The target is a Hedgehog/Intein (Hint) domain-containing protein from Kribbella, possibly a single domain of it, and the binder is a nanobody.

Target sequence: MSQPVAVSDLNPGDYVWDIGWTTPLFVTGVSTPMHPALETAGYLVVAGHRFLLTENHWSPREQKLTYRANKQLTLDDPAVAASIYGAPAGKERSMARTITTIKPTTV

Starting nanobody: EVQLVESGGGLVQPGGSLRLSCVGSGRLDDIFFTGWYRQAPGQEPEFLARIYYNGITAYADSVKGRFTISRDLAKSTVYLQMDYLKPEDTAVYYCNAASFSRDTLAWGQGTQVTVSS

Co-folded model of the target and the binder:
Amino acid sequence: MSQPVAVSDLNPGDYVWDIGWTTPLFVTGVSTPMHPALETAGYLVVAGHRFLLTENHWSPREQKLTYRANKQLTLDDPAVAASIYGAPAGKERSMARTITTIKPTTV
Amino acid sequence: EVQLVESGGGLVQPGGSLRLSCVGSGRLDDIFFTGWYRQAPGQEPEFLARIYYNGITAYADSVKGRFTISRDLAKSTVYLQMDYLKPEDTAVYYCNAASFSRDTLAWGQGTQVTVSS
């Protein structure tokens, strides 16, 4: 099941989308911004890898994106996303060893 | 390039059903996924469903069990079957597509769905 998720609720290993993206971001972490004014204003820094669809692999470079903590992204079903995209290099060992299909919640 | 045209929107009573169509033309063998979004006035766009080139689907939690995405490859068409419609489903519905060769989405023009007594 895909569902909305606030940036403040992201976890490493999440696959997330913003509007207009062609590929998900695989989240590696969430941290406070280095600039104190951004921290006070309620921003967080999301680190992750984008899937490069035209190259058919994950970007080897981690990106950092600054969002308000309450910014809503779309959290993908990790079993579905992993079956389509896999995981970035070095992350596959922890993800690929135990992938459990998440059953849909009752509506 | 891929071009997308939605149709099938309209006025329907609560509890009713509607099927939206997204007809594609152009480089259709280049499509990685086709999906549906909706946007009500004054709200952010909301993801509903997508279907990948290999037939795998993903659904938003808010519509699972009521909406079904499907495709007819012979007609180059992706459908959104919407059942048990509620007034809060009132929105403009858009289809989009990601292609293997482009880093941008193709979008349809949108079709209005109004659920009202």
């Amino acid at each position: 099941m895909s569902q909305p998720v606030a940036v403040s609720d992201l976890n490493p290993g999440d696959y997330v989308w913003d509007i207009g993206w062609t590929t998900p971001l695989f989240v590696t972490g969430v941290s406070t911004p280095m600039h104190p004014a951004l921290e006070t204003a309620g921003y967080l820094v999301v680190a992750g890898h984008r899937f490069l669809l035209t190259e058919n692999h994950w970007s080897p470079r981690e990106q950092k994106l600054t969002y308000r903590a309450n910014k809503q992204l779309t959290l993908d079903d990790p079993a579905v996303a992993a079956s389509i995209y896999g995981a970035p290099a070095g992350k596959e060992r922890s993800m690929a060893r135990t992938i459990t299909t998440i059953k849909p919640t009752t509506v | 390039e891929v071009q997308l045209v939605e149709s099938g929107g309209g006025l329907v009573q609560p509890g009713g059903s509607l099927r939206l169509s997204c007809v594609g033309s152009g480089r259709l063998d280049d499509i990685f996924f086709t999906g549906w979004y909706r946007q009500a006035p004054g709200q952010e766009p909301e993801f509903l469903a997508r279907i990948y080139y290999n037939g795998i689907t993903a659904y938003a939690d808010s519509v699972k069990g009521r909406f079904t995405i499907s495709r007819d490859l012979a007609k180059s068409t992706v459908y959104l079957q919407m059942d048990y419609l509620k007034p809060e489903d009132t929105a403009v519905y858009y289809c989009n597509a990601a292609s293997f060769s482009r880093d941008t989405l193709a979008w349809g023009q949108g079709t209005q769905v109004t659920v009202s007594s």

The site spans the target's N-terminus, a strand and loop from Trp17 to Thr23, the region around Asp76, helical residues including Leu53, Ile84 and Tyr85, and the C-terminal tail. Numbering runs sequentially along each chain, without an antibody scheme. All structures and outcomes here are computed, and none is measured. Each variant is built on the incumbent, the best design so far.

Problem: What happens when the nanobody takes F33H, Y52F, T57Y and L105F together?

Solution: The variant comes out far behind in the prediction, with no reliable pose. Originally, Phe33 in CDR1 rests on target Trp17, Tyr52 in CDR2 meets target Ile84 and Tyr85, and Leu105 in CDR3 covers the target loop from Gly20 to Thr22. Thr57 only grazes target Val80. No single substitution can be blamed.

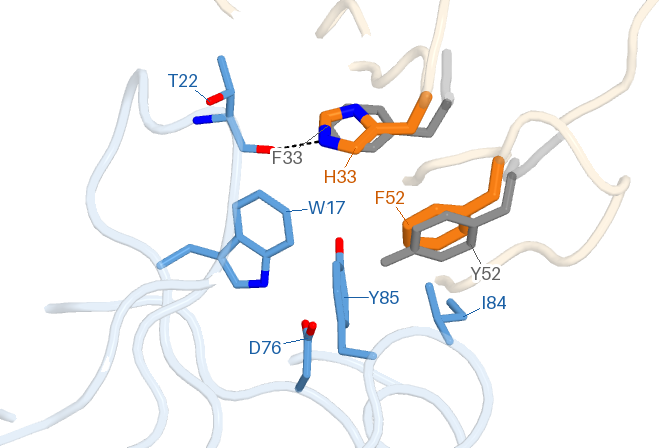
Y52F and F33H near target Trp17, Ile84 and Tyr85, with old side chains gray, new ones orange and target residues blue. These views use one predicted model apiece and draw its polar contacts as dashes; the description keeps to bonds found in a majority of the models.

Problem: How do Y52L, I56K and A58I in CDR2 fare alongside L105A?

Solution: Predicted binding drops sharply, and no dependable complex emerges. Lysine puts a charge where Ile56 met the greasy target Ile84, while positions 52 and 105 lose bulk. Any of these could hurt. Ala58 had no consistent contact to lose.

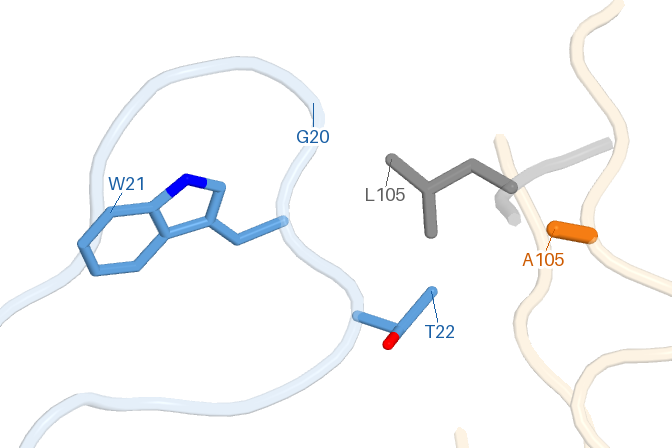
L105A, overlaid on the earlier pose, beside target Gly20, Trp21 and Thr22.

Problem: What about F32N, R50L, Y52V and Y59V?

Solution: This is expected to be a much weaker binder, and its placement is uncertain. Phe32 in CDR1 had nestled against target Leu53, Ile84 and Tyr85, a hydrophobic patch ill suited to asparagine. Leucine cannot reproduce the salt bridge from Arg50 in CDR2 to target Asp76. Tyr59 bonded to target Ser2 through its backbone, making its replacement harder to interpret.

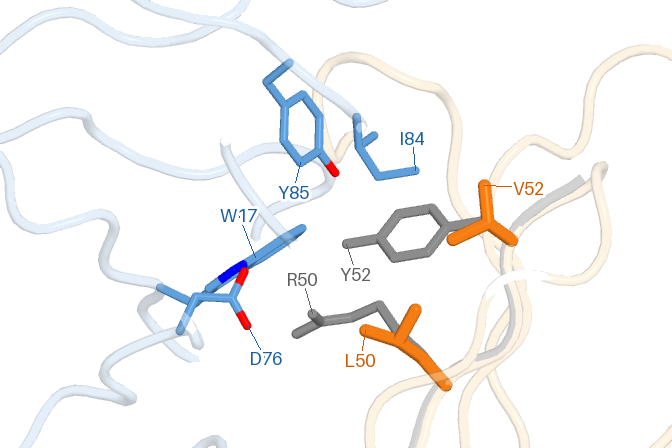
Y52V and R50L, overlaid on the earlier pose, near target Trp17, Asp76, Ile84 and Tyr85.

Problem: What does Y52N do alone?

Solution: The modelled interaction gets far weaker and loses its defined pose. The binder's Tyr52 both lies against target Ile84 and Tyr85 and hydrogen-bonds to the latter. Asparagine is polar too, but probably lacks the reach and surface for these jobs.

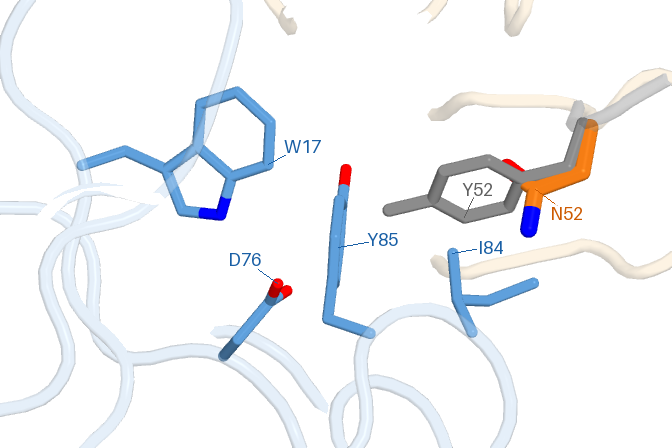
Y52N, overlaid on the earlier pose, near target Ile84 and Tyr85.

Problem: How does F100D in CDR3 compare?

Solution: It comes out about level in the prediction, so the starting design stays. Aspartate touches target Leu53 as phenylalanine did, suggesting that a ring is optional here. Elsewhere, binder Tyr53 picks up target Thr100, and binder Trp107 reaches target Ile19.

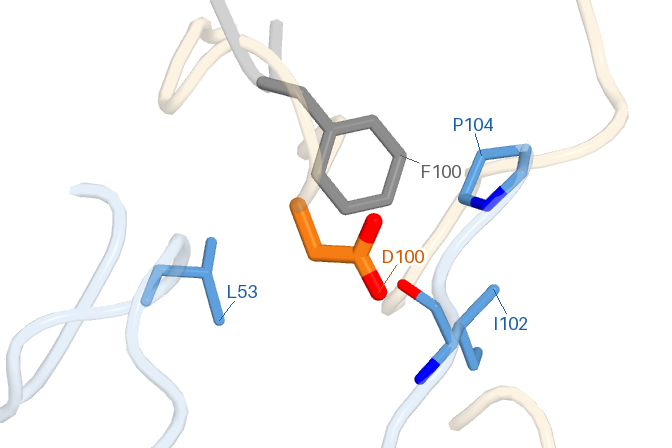
F100D near target Leu53, Ile102 and Pro104.

Problem: And S101A, next door?

Solution: Predicted binding is essentially unchanged, and the substitution is not kept. Serine and alanine both merely brush target Thr54, so the hydroxyl seems to contribute little.

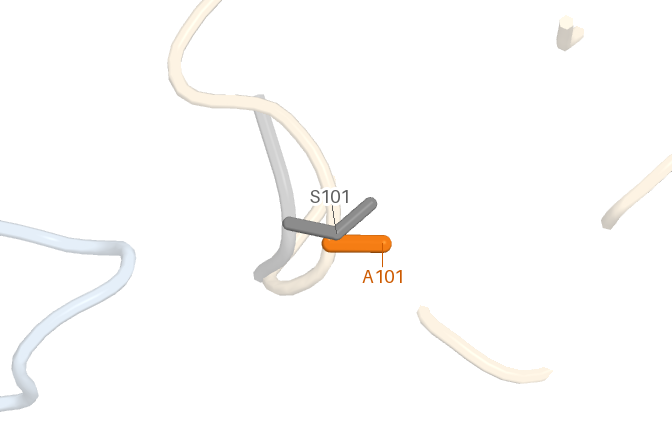
S101A, with the old binder overlaid on the new pose and no target residue near enough to draw.

Problem: What follows from pairing F33L with Y52P?

Solution: The pair is predicted to diminish binding greatly, leaving no trustworthy pose. It removes the rings facing target Trp17 and Tyr85, and proline may also distort the CDR2 backbone.

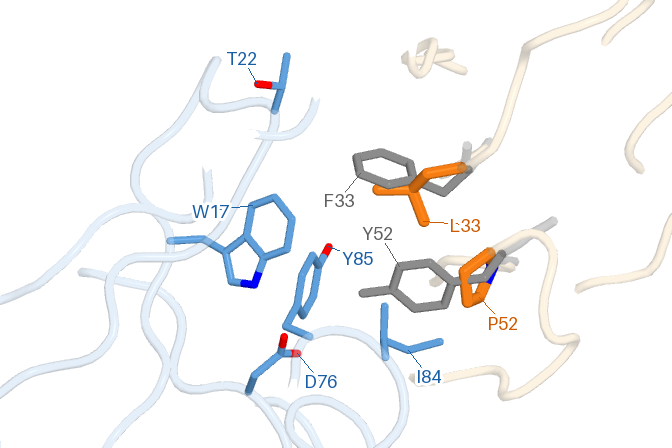
Y52P and F33L, overlaid on the earlier pose, near target Trp17, Ile84 and Tyr85.

Problem: What is the effect of I56Y in CDR2?

Solution: The variant falls far behind in the prediction. Tyrosine still touches target Ile84, as isoleucine did, so the contacts do not explain the loss. The larger ring may fit awkwardly against the helix.

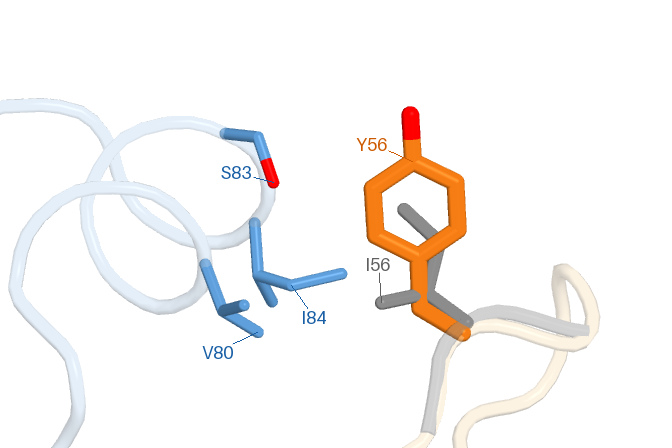
I56Y beside target Val80, Ser83 and Ile84.

Problem: How does F33L do with Y52A?

Solution: Again a much weaker binder is expected, with no settled pose. Alanine spares the backbone proline's constraints but offers little surface to target Ile84 and Tyr85, and no side-chain hydrogen bond. Leucine's effect opposite target Trp17 cannot be separated out.

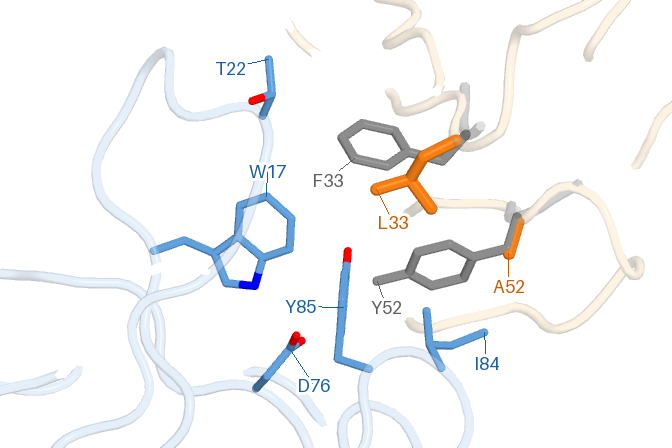
Y52A and F33L, overlaid on the earlier pose, near target Trp17, Ile84 and Tyr85.

Problem: What do F33E and D103I do?

Solution: The modelled interaction weakens drastically, and the nanobody has no clear placement. Glutamate replaces a ring against target Trp17 with a charge, while isoleucine cannot supply the hydrogen bond from Asp103 in CDR3 to target Thr22. Either could be responsible.

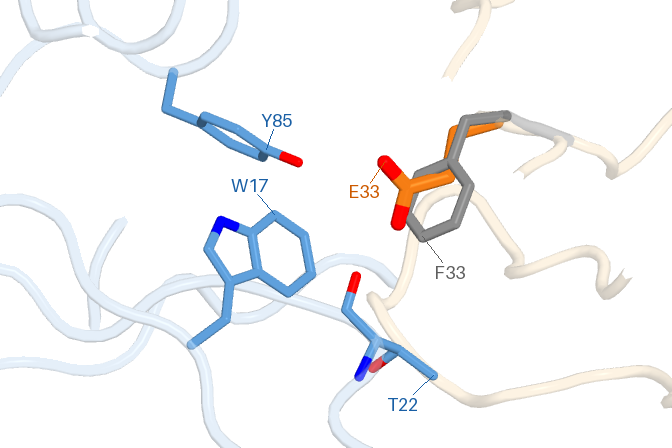
F33E, overlaid on the earlier pose, near target Trp17, Thr22 and Tyr85.

Problem: What comes of S99T in CDR3?

Solution: It is predicted to boost binding and becomes the incumbent. Both residues only skim target Leu53, so contacts offer no explanation. Threonine's branched side chain might steady the loop.

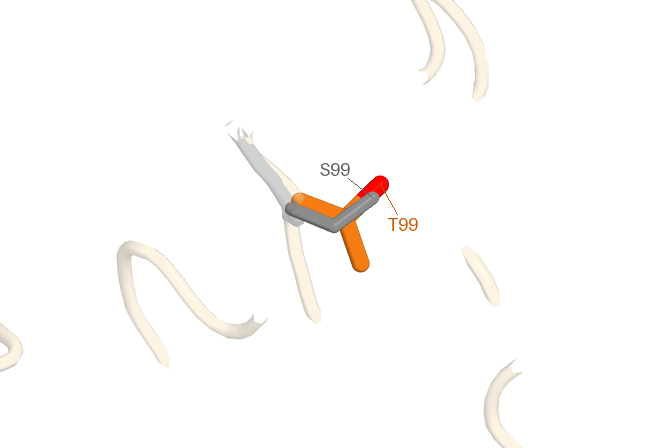
S99T, with no target residue near enough to draw.

Problem: Where do F33S and L105F leave the design?

Solution: They put it far behind in the prediction, without a credible pose. Serine gives up the ring against target Trp17, and phenylalanine may crowd the target's Gly20 to Thr22 loop where leucine fitted. Their effects remain entangled.

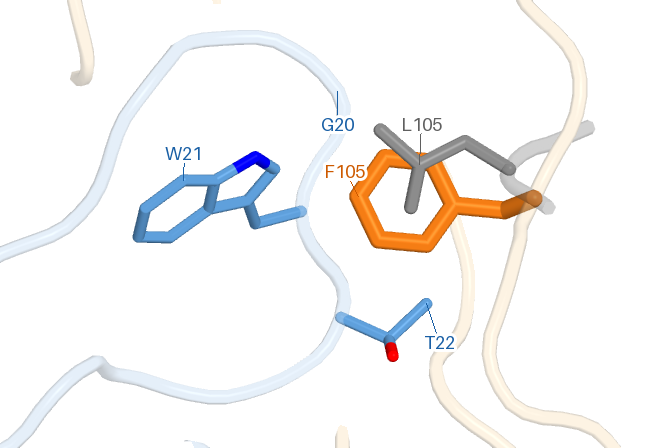
L105F beside target Gly20, Trp21 and Thr22.

Problem: What about F33Y, Y52A, I56V and Y59F?

Solution: Expected binding falls steeply, and no pose is convincing. Position 33 stays aromatic opposite target Trp17, as does position 59 beside target Met1. However, positions 52 and 56 both shrink next to target Ile84, plausibly undermining the grip on that helix.

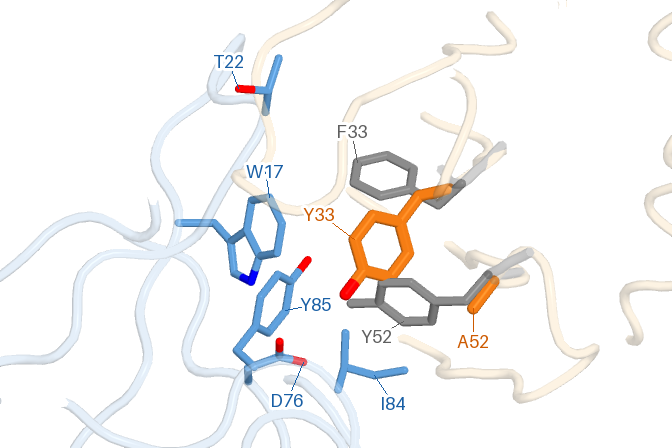
F33Y and Y52A, overlaid on the earlier pose, near target Trp17, Thr22, Ile84 and Tyr85.

Problem: How does F33Y fare with F100Y?

Solution: This variant comes out ahead in the prediction, and both substitutions join S99T in the incumbent. Tyr33 keeps the contact with target Trp17, adds one with Thr22 and hydrogen-bonds to that residue's backbone. Tyr100 touches target Leu53 as before. The added hydroxyl at 33 is an appealing explanation, though it is not tested alone.

Elsewhere, binder Asp103 regains its hydrogen bond to target Thr22, while binder Tyr37, Ala98 and Leu105 lose touch with target Ile19, Thr22 and Trp21, respectively.

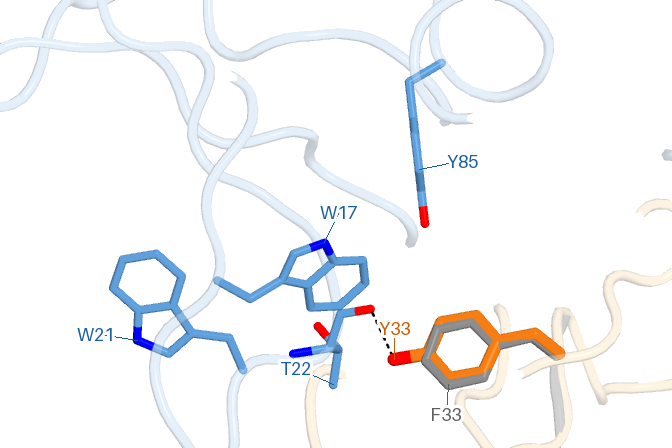
F33Y near target Trp17, Trp21, Thr22 and Tyr85, with the old binder overlaid on the new pose.

Problem: What does D29S in CDR1 change?

Solution: The modelled interaction stays about the same, and so does the incumbent. Neither side chain engages the target consistently, which fits the indifference to charge.

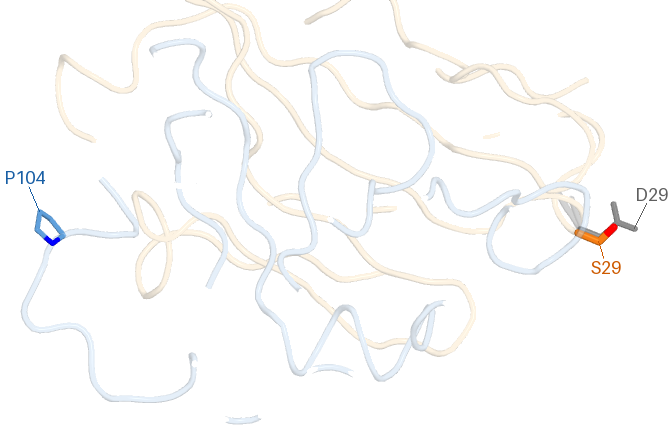
D29S near target Pro104.

Problem: And T99D?

Solution: It is predicted to diminish binding severely, and the pose becomes unreliable. Thr99 hardly touched target Leu53, so lost contact is a poor explanation. The new charge may unsettle CDR3 in its present sequence.

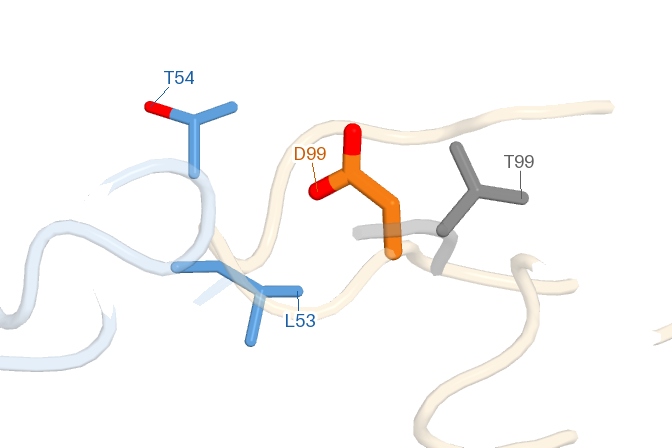
T99D, overlaid on the earlier pose, near target Leu53 and Thr54.

Problem: What happens when D29S and T99D are combined with S101K and R102T?

Solution: The result is expected to be a stronger binder, and all four are kept. Ser29 now rests on target Thr106. Asp99 only skims target Leu53, and positions 101 and 102 still just brush target Thr54. In the binder's framework, Tyr37 and Trp107 gain contact with target Ile19, and Phe47 with target Thr74.

So a substitution that is costly alone in the prediction is tolerated in company. Moving the positive charge from 102 to 101 may help accommodate Asp99, but no substitution can be credited individually.

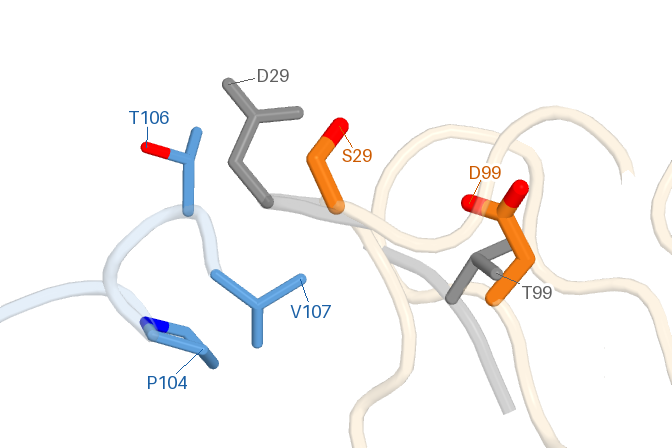
D29S and T99D, with target Pro104, Thr106 and Val107.

This last variant is the best overall, carrying D29S, F33Y, S99D, F100Y, S101K and R102T relative to the start. It is far ahead of the starting design in the prediction, with a confidently modelled interface.

Final nanobody: EVQLVESGGGLVQPGGSLRLSCVGSGRLSDIFYTGWYRQAPGQEPEFLARIYYNGITAYADSVKGRFTISRDLAKSTVYLQMDYLKPEDTAVYYCNAADYKTDTLAWGQGTQVTVSS

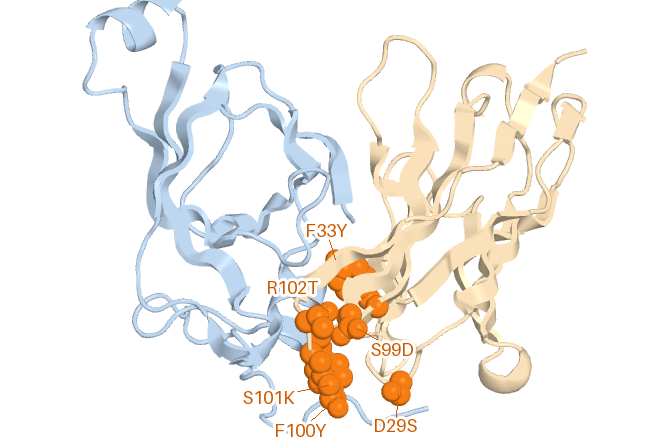
The final complex, with the target pale blue, the binder pale orange and side chains that differ from the start as orange spheres.

Against this target, the predictions favor tyrosine at binder position 52 and a compact hydrophobic residue like isoleucine at 56, both against the helix bearing target Ile84. Single substitutions support these preferences most directly. They also favor an aromatic at binder 33 against target Trp17, with tyrosine adding a hydrogen bond to the Thr22 backbone.

The best model keeps binder Phe32 on the hydrophobic patch, Arg50 paired with target Asp76, and Asp103 and Leu105 on the loop around target Thr22, though these are only ever changed in groups. Framework residues cover target Ile19, and the backbones of binder Tyr59 and Asp61 hold target Ser2.

Binder positions 29, 100 and 101 look more permissive. The predictions argue against shrinking position 52, placing a bulky ring at 56, or introducing aspartate at 99 without accompanying changes.